# Mutating a nanobody against a Thermoprotei B box-type domain-containing protein

The target was a B box-type domain-containing protein from Thermoprotei.

Target sequence: MPIKLKGLCEVCRERPATRRCELCGRRVCDLDWRGSRCTLCELASCELCGEALSVGYCAVCGRLVCEECSVEVGVARVCKECAARAMHS

Starting nanobody, numbered sequentially rather than by an antibody scheme: QVQLQESGGGLVQAGGSLRLTCALSERISSDAKIGWFRQPPGKEREFVASLIWLLRELHYTDSVKGRFTISRDNAENTLYLQMNSLKTEDTAVYYCAADVRESPSPNRGFQYWGQGTQVTVSS

Modelled complex:
Amino acid sequence: MPIKLKGLCEVCRERPATRRCELCGRRVCDLDWRGSRCTLCELASCELCGEALSVGYCAVCGRLVCEECSVEVGVARVCKECAARAMHS
Amino acid sequence: QVQLQESGGGLVQAGGSLRLTCALSERISSDAKIGWFRQPPGKEREFVASLIWLLRELHYTDSVKGRFTISRDNAENTLYLQMNSLKTEDTAVYYCAADVRESPSPNRGFQYWGQGTQVTVSS
Repeated sequence: MPIKLKGLCEVCRERPATRRCELCGRRVCDLDWRGSRCTLCELASCELCGEALSVGYCAVCGRLVCEECSVEVGVARVCKECAARAMHS
Repeated sequence: QVQLQESGGGLVQAGGSLRLTCALSERISSDAKIGWFRQPPGKEREFVASLIWLLRELHYTDSVKGRFTISRDNAENTLYLQMNSLKTEDTAVYYCAADVRESPSPNRGFQYWGQGTQVTVSS
């Protein structure tokens, strides 16, 4: 349930805040709310699974990825989709 | 449908600079992800840089850090890649790409690609 919040949305800085992000604690308006997390946390989420926050990016495709959706190849991080494609080629 | 067109490539001596431009056919939101990729001769396309404007998140492949800068001009609906201190290994076809974030996550990827612009760095 939204709680009564004072001040403006910390993302857009234009509309009143009506929600609080469960991951980062930002106070946000309804337009910057994505169900349980704010827009910024949603955009920083793993681009393969959509659940965990990213810890890096794939050196091959540039996707933001969490640990579970990536592997290290030498010194680079590579997402599991790009790693699987290289093994099947 | 978003169309991307790169320009600004060409021949340049090592140590020189070029600025690549990517014109977009329509405005895209601030939560869209913009990227630059390159394909060196005889090699696979590789990631160069990305930008998510709303997050202020900039990522660069290690070989270009400190030399390349990705940016976006919302008024001109244009993306840039400023390339300084160019090296012969930067020779490649450069592509801009966009993920406009129209679909829910997960499994995101770049949906729209430009045709590419050739950059050749001579020694």

All complexes here were computer models, and the binding outcomes drawn from them are predictions, not measurements.

## Round 1: W53E

The first mutation replaced W53 in the nanobody's CDR2, a tryptophan with no consistent target contact, with glutamate.

The variant was expected to be a stronger binder than the starting design and became the current lead. E53 made no consistent contact either, so the contacts did not explain the gain. Swapping an unused aromatic ring for a charged group may have suited an exposed spot on the loop.

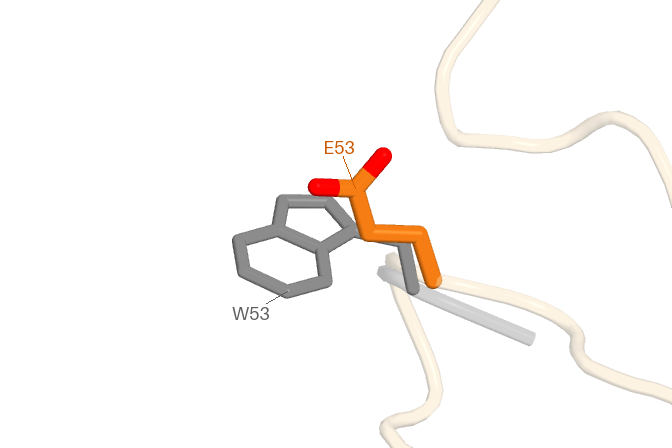
W53E, with no target residue near enough to draw; close-ups show the old side chain in gray, the new one in orange and target residues in blue. Dashes in these pictures mark polar contacts in a single prediction; a bond that most other predictions lack is treated as absent in the text.

## Round 2: S50Q

S50, also in CDR2, only grazed the target's G62. It was lengthened to glutamine.

This gave what was expected to be a stronger binder, and the new lead carried both Q50 and E53. Q50 rested against G62 and hydrogen-bonded to its backbone. Elsewhere, the binder's I52 settled against target L64, R101 gained a hydrogen bond to the backbone of target L43, and D99 came near the like-charged target E47. Glycine leaves its backbone accessible, and glutamine probably had the reach that serine lacked.

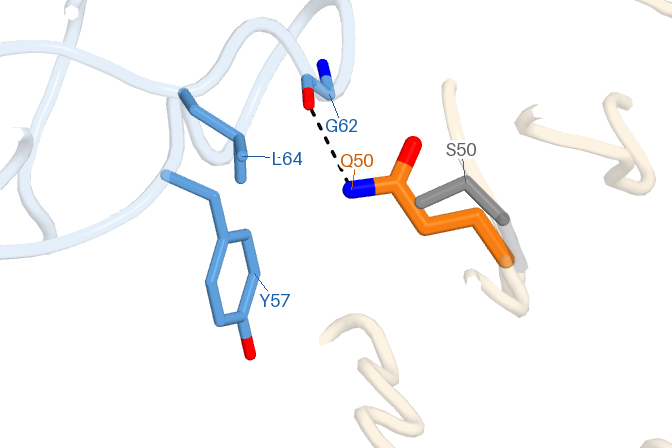
S50Q with target residues Y57, G62 and L64.

## Round 3: H59G

H59 in CDR2 lay against Y57, on a target strand. Mutation to glycine removed its side chain.

The result was expected to be a weaker binder than the current lead and was dropped. G59 hardly reached Y57, and the binder's I52 lost its contact with target L64. The lost packing was a likely cause, perhaps along with glycine's extra flexibility.

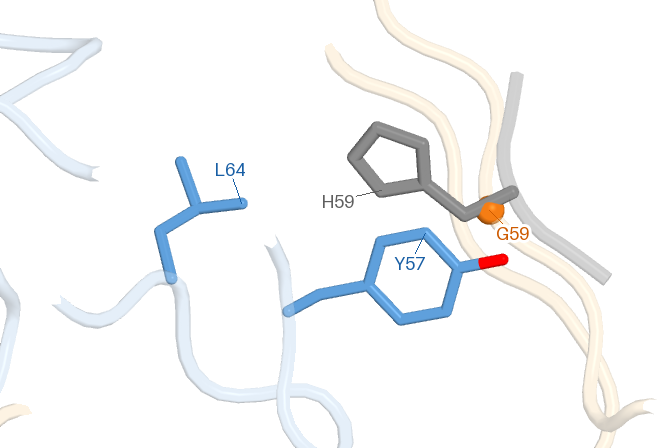
H59G beside the target's Y57 and L64.

## Round 4: L55N

The CDR2 leucine L55, which sat against L40, L43 and A44 of the target helix, became asparagine.

A weaker binder was expected, so L55 stayed. N55 touched only L43. The binder's I52 shifted from target L64 to L43, while D31 gained a salt bridge to target R34 and L54 a contact with target T39. These gains apparently could not make up for a short, polar side chain covering less of a hydrophobic patch.

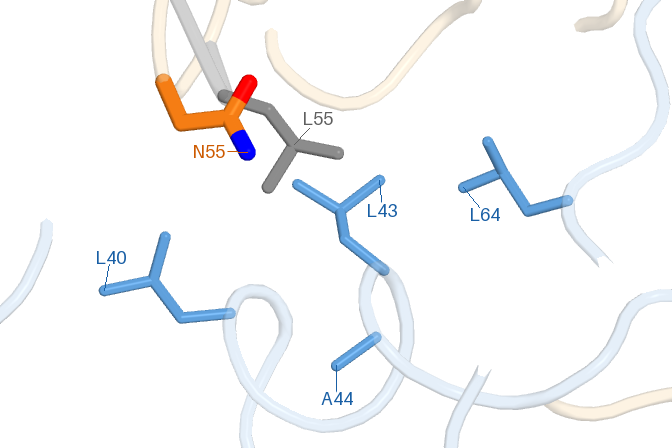
L55N with target residues L40, L43, A44 and L64.

## Round 5: H59F

Here the binder's H59, resting on target Y57, was exchanged for phenylalanine.

The variant was expected to be a much weaker binder and was discarded. F59 itself contacted both Y57 and L64, but three other binder residues suffered: Q50 lost its packing on target G62, I52 its contact with L64, and R101 its hydrogen bond to the L43 backbone. The ring may have unsettled its neighbors, or histidine's polar ring nitrogens may have mattered. Neither idea clearly explained so large a drop.

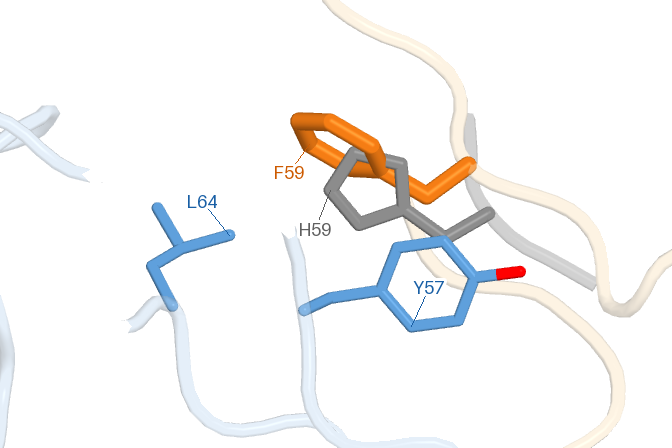
H59F near Y57 and L64 of the target.

## Round 6: K33Y and R101Y

K33 in CDR1 and R101 in CDR3 both became tyrosine. Each had formed a salt bridge with target E47. K33 also hydrogen-bonded to the target backbone at G62, while R101 lay against target L43 and hydrogen-bonded to its backbone.

The double mutant was expected to be a far weaker binder, leaving the lead unchanged. Modeling gave no reliable binding arrangement, so there were no new contacts to read. Removing both positive partners of E47 was a plausible cause, though this round could not divide the blame.

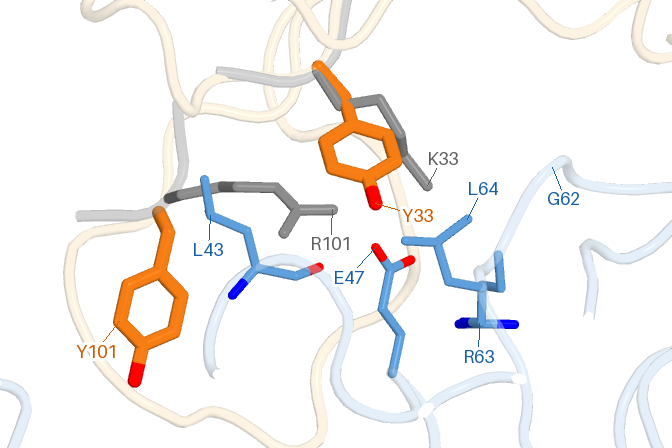
K33Y and R101Y, with the variant laid onto the earlier design's pose, beside target L43, E47, G62, R63 and L64.

## Round 7: D31G

D31 in CDR1, which leaned on target L43, was cut back to glycine.

The variant was expected to bind about as well as the current lead and was not adopted. G31 only brushed L43, and the binder's R108 stopped packing against target E47. Aspartate is a poor partner for leucine, so that contact had probably been worth little.

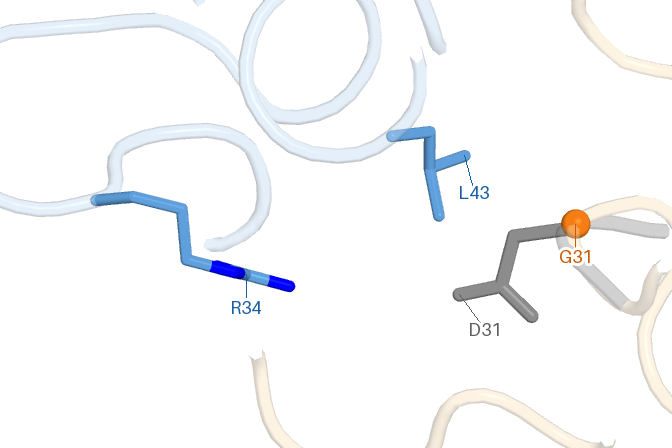
D31G with the target's R34 and L43.

## Round 8: R101S

This time R101 alone was mutated, to serine. The arginine had paired with target E47 and engaged L43 through packing and a backbone hydrogen bond.

The change was expected to make a weaker binder and was rejected. S101 had no lasting target contact. The binder's K33 also lost its hydrogen bond to the target's G62 backbone, and R108 lost its backbone pairing with E47. Arginine's length and charge seemed to support nearby contacts as well as its own.

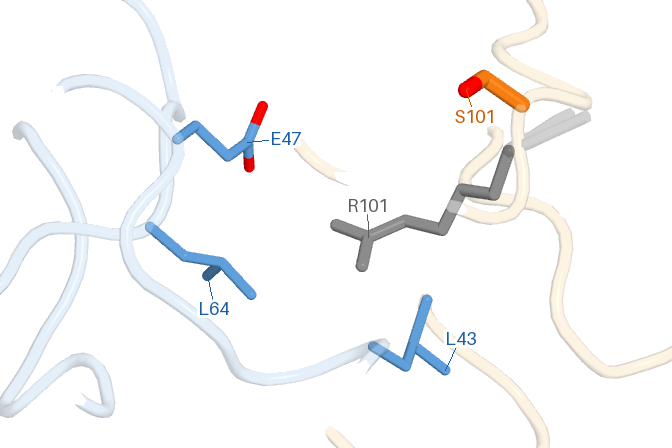
R101S with target residues L43, E47 and L64.

## Round 9: D99V

D99 in CDR3 sat close to target E47, with one negative charge facing another. It was replaced by valine.

The variant was expected to be a weaker binder, and D99 was kept. V99 made no regular target contact. The repulsion was gone, but so were the hydrogen bonds from the binder's R101 and R108 to the target backbone at L43 and R63, respectively. D99 may have helped shape CDR3, a role that could outweigh an awkward charge.

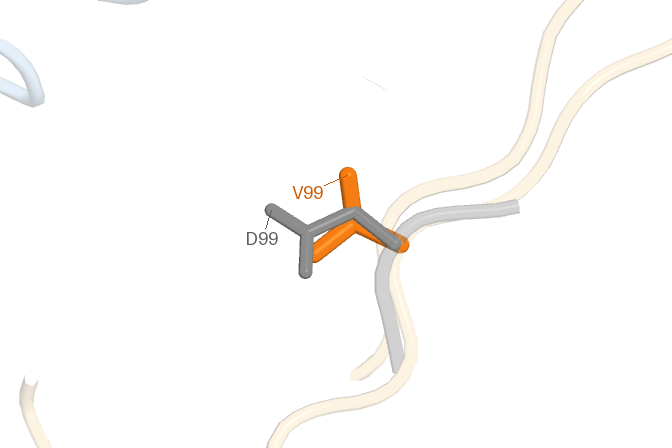
D99V, with no target residue close enough to be drawn.

## Round 10: R108D

R108 in CDR3 formed a salt bridge with target E42, packed on E47, and used its backbone to hydrogen-bond with R63 and the E47 backbone. Mutation to aspartate reversed its charge.

Expected binding was essentially unchanged, and the lead kept R108. D108 found a salt bridge with target R85, and the binder's P106 took up a backbone hydrogen bond to R63. Meanwhile, R101 lost its salt bridge and N107 its backbone pairing, both with target E47. The loop seemed to have traded one set of contacts for another of similar value.

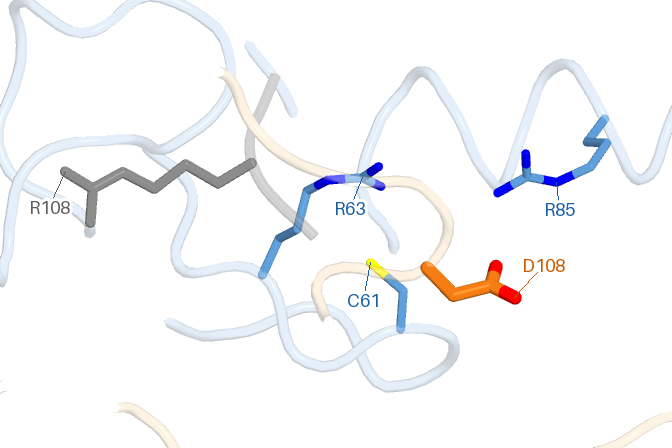
R108D, with the old binder laid onto the new pose, beside target C61, R63 and R85.

## Round 11: F110Y

F110 in CDR3 made only glancing contact with target C61. Tyrosine added a hydroxyl to its ring.

This was expected to be an equally good binder, and the lead stayed as it was. Y110 skimmed C61 in the same way, suggesting that the hydroxyl had found no useful target partner.

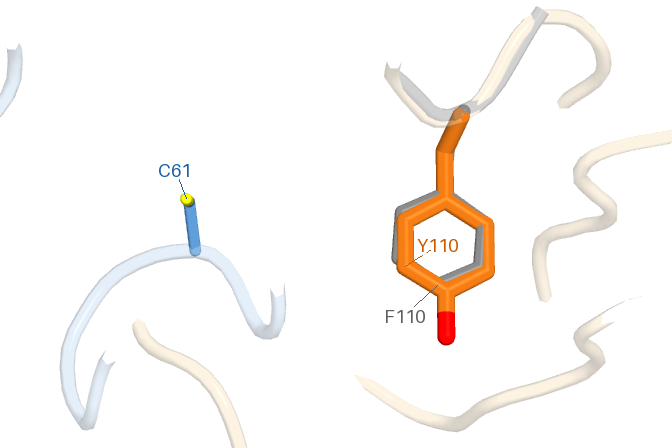
F110Y next to the target's C61.

## Round 12: K33H

The binder's K33, which linked the target's E47 side chain and G62 backbone, was changed to histidine.

A much weaker binder was expected, and the mutation was discarded. As in round 6, no dependable pose emerged, but here a change at position 33 alone was enough. Histidine is shorter than lysine and mostly uncharged at neutral pH, so it probably could not serve both partners.

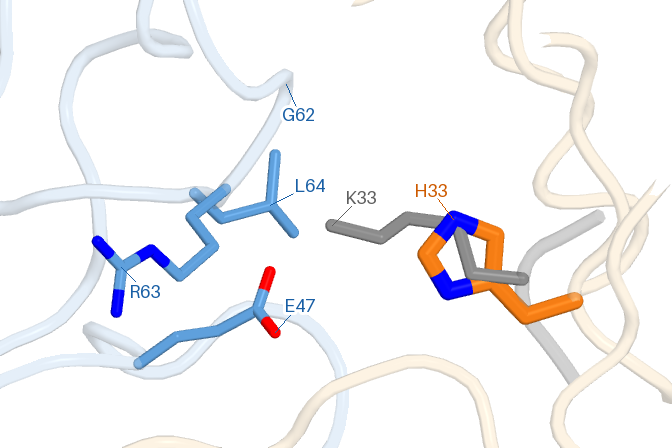
K33H with target residues E47, G62, R63 and L64.

## Round 13: L55F and R101M

L55, lying on target L40, L43 and A44, became phenylalanine. R101, which engaged target L43 and E47, became methionine.

Together they were expected to give a weaker binder, so neither was kept. F55 covered the same residues as leucine, while M101 packed on target E42 and L43 without arginine's polar bonds. The binder's R108 gained a salt bridge to E47 and hydrogen bonds to the E42 and L43 backbones, and D31 lost touch with L43. Losing R101's charge would fit round 8, but F55 could also have contributed.

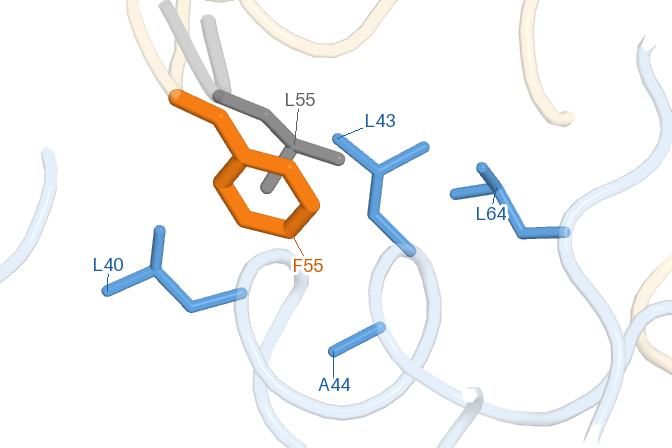
L55F with the target's L40, L43, A44 and L64.

## Round 14: N107W

N107 in CDR3 paired backbone to backbone with E47 and L48 in a target loop. It was mutated to tryptophan.

The variant was expected to be a weaker binder and was set aside. W107 lay against L48, but the backbone pairing disappeared. The binder's R108 also lost its backbone hydrogen bonds to target E47 and R63, and R101 no longer packed on L43. Backbone bonds depend on loop shape, which the bulky ring probably disturbed.

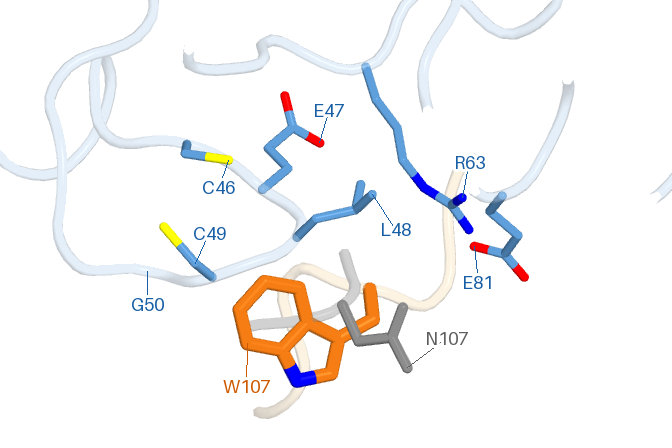
N107W amid target residues C46, E47, L48, C49, G50, R63 and E81.

## Round 15: L55R

The binder's L55, with its contacts to target L40, L43 and A44, was replaced by arginine.

The variant was expected to be a comparable binder and did not displace the lead. R55 still packed on L43 and A44, and it hydrogen-bonded to the L40 backbone. The binder's L54 gained contact with target T39, while I52 left L64 and R101 lost its bond to the L43 backbone. Unlike asparagine, arginine has a long aliphatic stem that could plausibly stand in for leucine.

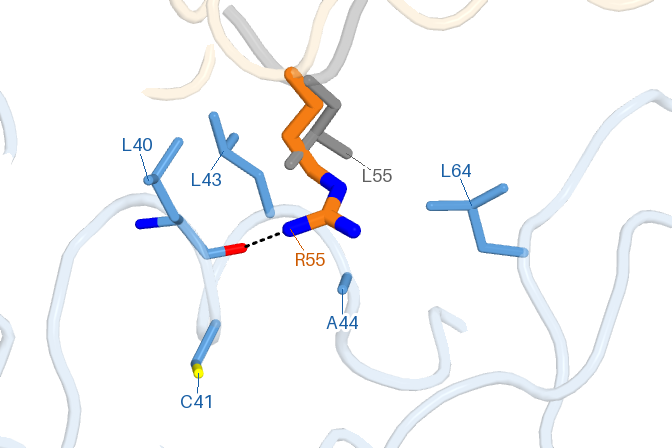
L55R with target residues L40, C41, L43, A44 and L64.

## Round 16: Q50Y

The binder's Q50, which rested on target G62 and hydrogen-bonded to its backbone, became tyrosine.

This was expected to be a far weaker binder, so Q50 remained. No trustworthy pose was obtained. Since serine had fit here and glutamine had done better, the likely problem was a rigid ring too large for the space over G62.

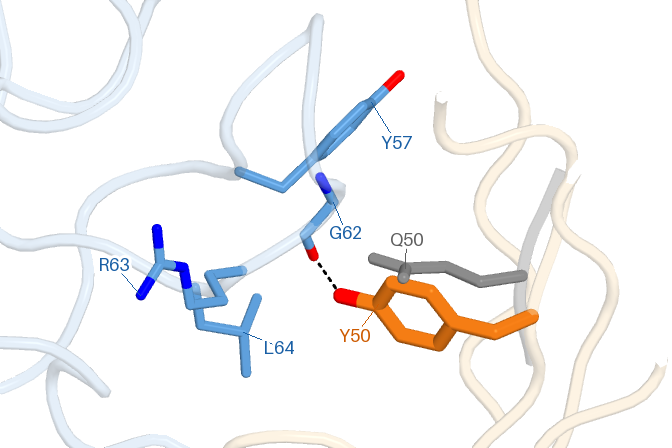
Q50Y near the target's Y57, G62, R63 and L64.

## Round 17: D31E and H59W

D31 in CDR1, touching target L43, was extended to glutamate. H59 in CDR2, resting on target Y57, became tryptophan.

The pair was expected to make a stronger binder, and both mutations entered the lead. E31 formed a salt bridge with target R34 and packed on T39 and L43, while W59 spanned Y57 and L64. The binder's I52 lost its L64 contact, and R101 its hydrogen bond to the L43 backbone.

Glutamate's reach and tryptophan's broad ring could both have helped, but neither was tested alone. F59 had touched the same target residues and fared badly, so hydrophobic coverage was not a sufficient explanation. Tryptophan shares a ring NH with histidine, though no contact showed that this mattered.

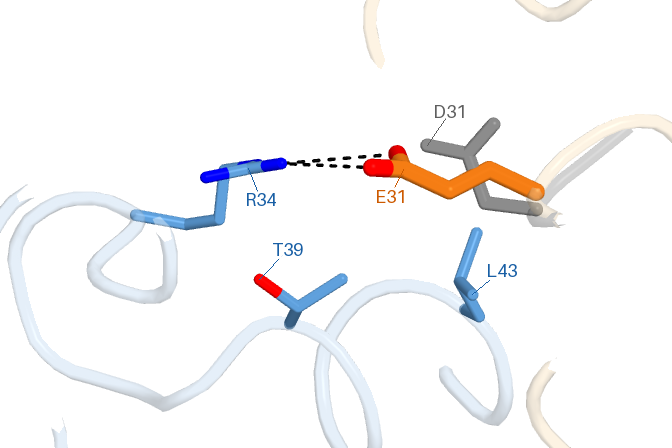
D31E with target residues R34, T39 and L43.

## The final design

The best design carried D31E, S50Q, W53E and H59W. It was expected to be a much stronger binder than the starting nanobody, and its interface was modeled with confidence.

Final sequence: QVQLQESGGGLVQAGGSLRLTCALSERISSEAKIGWFRQPPGKEREFVAQLIELLRELWYTDSVKGRFTISRDNAENTLYLQMNSLKTEDTAVYYCAADVRESPSPNRGFQYWGQGTQVTVSS

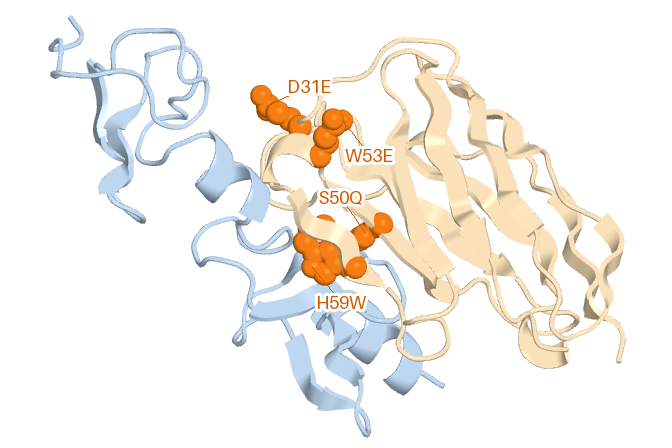
The whole final complex, with the target in pale blue, the binder in pale orange and side chains that differ from the start as orange spheres.

## What the predictions favor against this target

The predictions favor long, positively charged side chains around target E47, supplied by the binder's K33 and R101. They also favor a slender hydrogen-bonding residue, Q50, over the target's G62 backbone. Rings at 33 or 50 went with the loss of a reliable pose, and every variant lacking R101 fell behind.

On the target helix, L40, L43 and A44 call for nonpolar coverage, provided by the binder's L54 and L55. Arginine was tolerated at 55, whereas asparagine was disfavored. The binder's E31, reaching target R34, and W59, covering target Y57 and L64, are supported only as a pair, and glycine and phenylalanine are best avoided at 59. Framework residues F37, F47 and Y60 completed the interface at target C61, G62 and Y57, but were never varied.

In CDR3, the models favor preserving the backbone pairing with the target's E47 loop, which argues for keeping N107 and even the seemingly repulsive D99. Positions 108 and 110 each tolerated the one substitution tried. Away from the direct contacts, glutamate was preferred to tryptophan at binder position 53.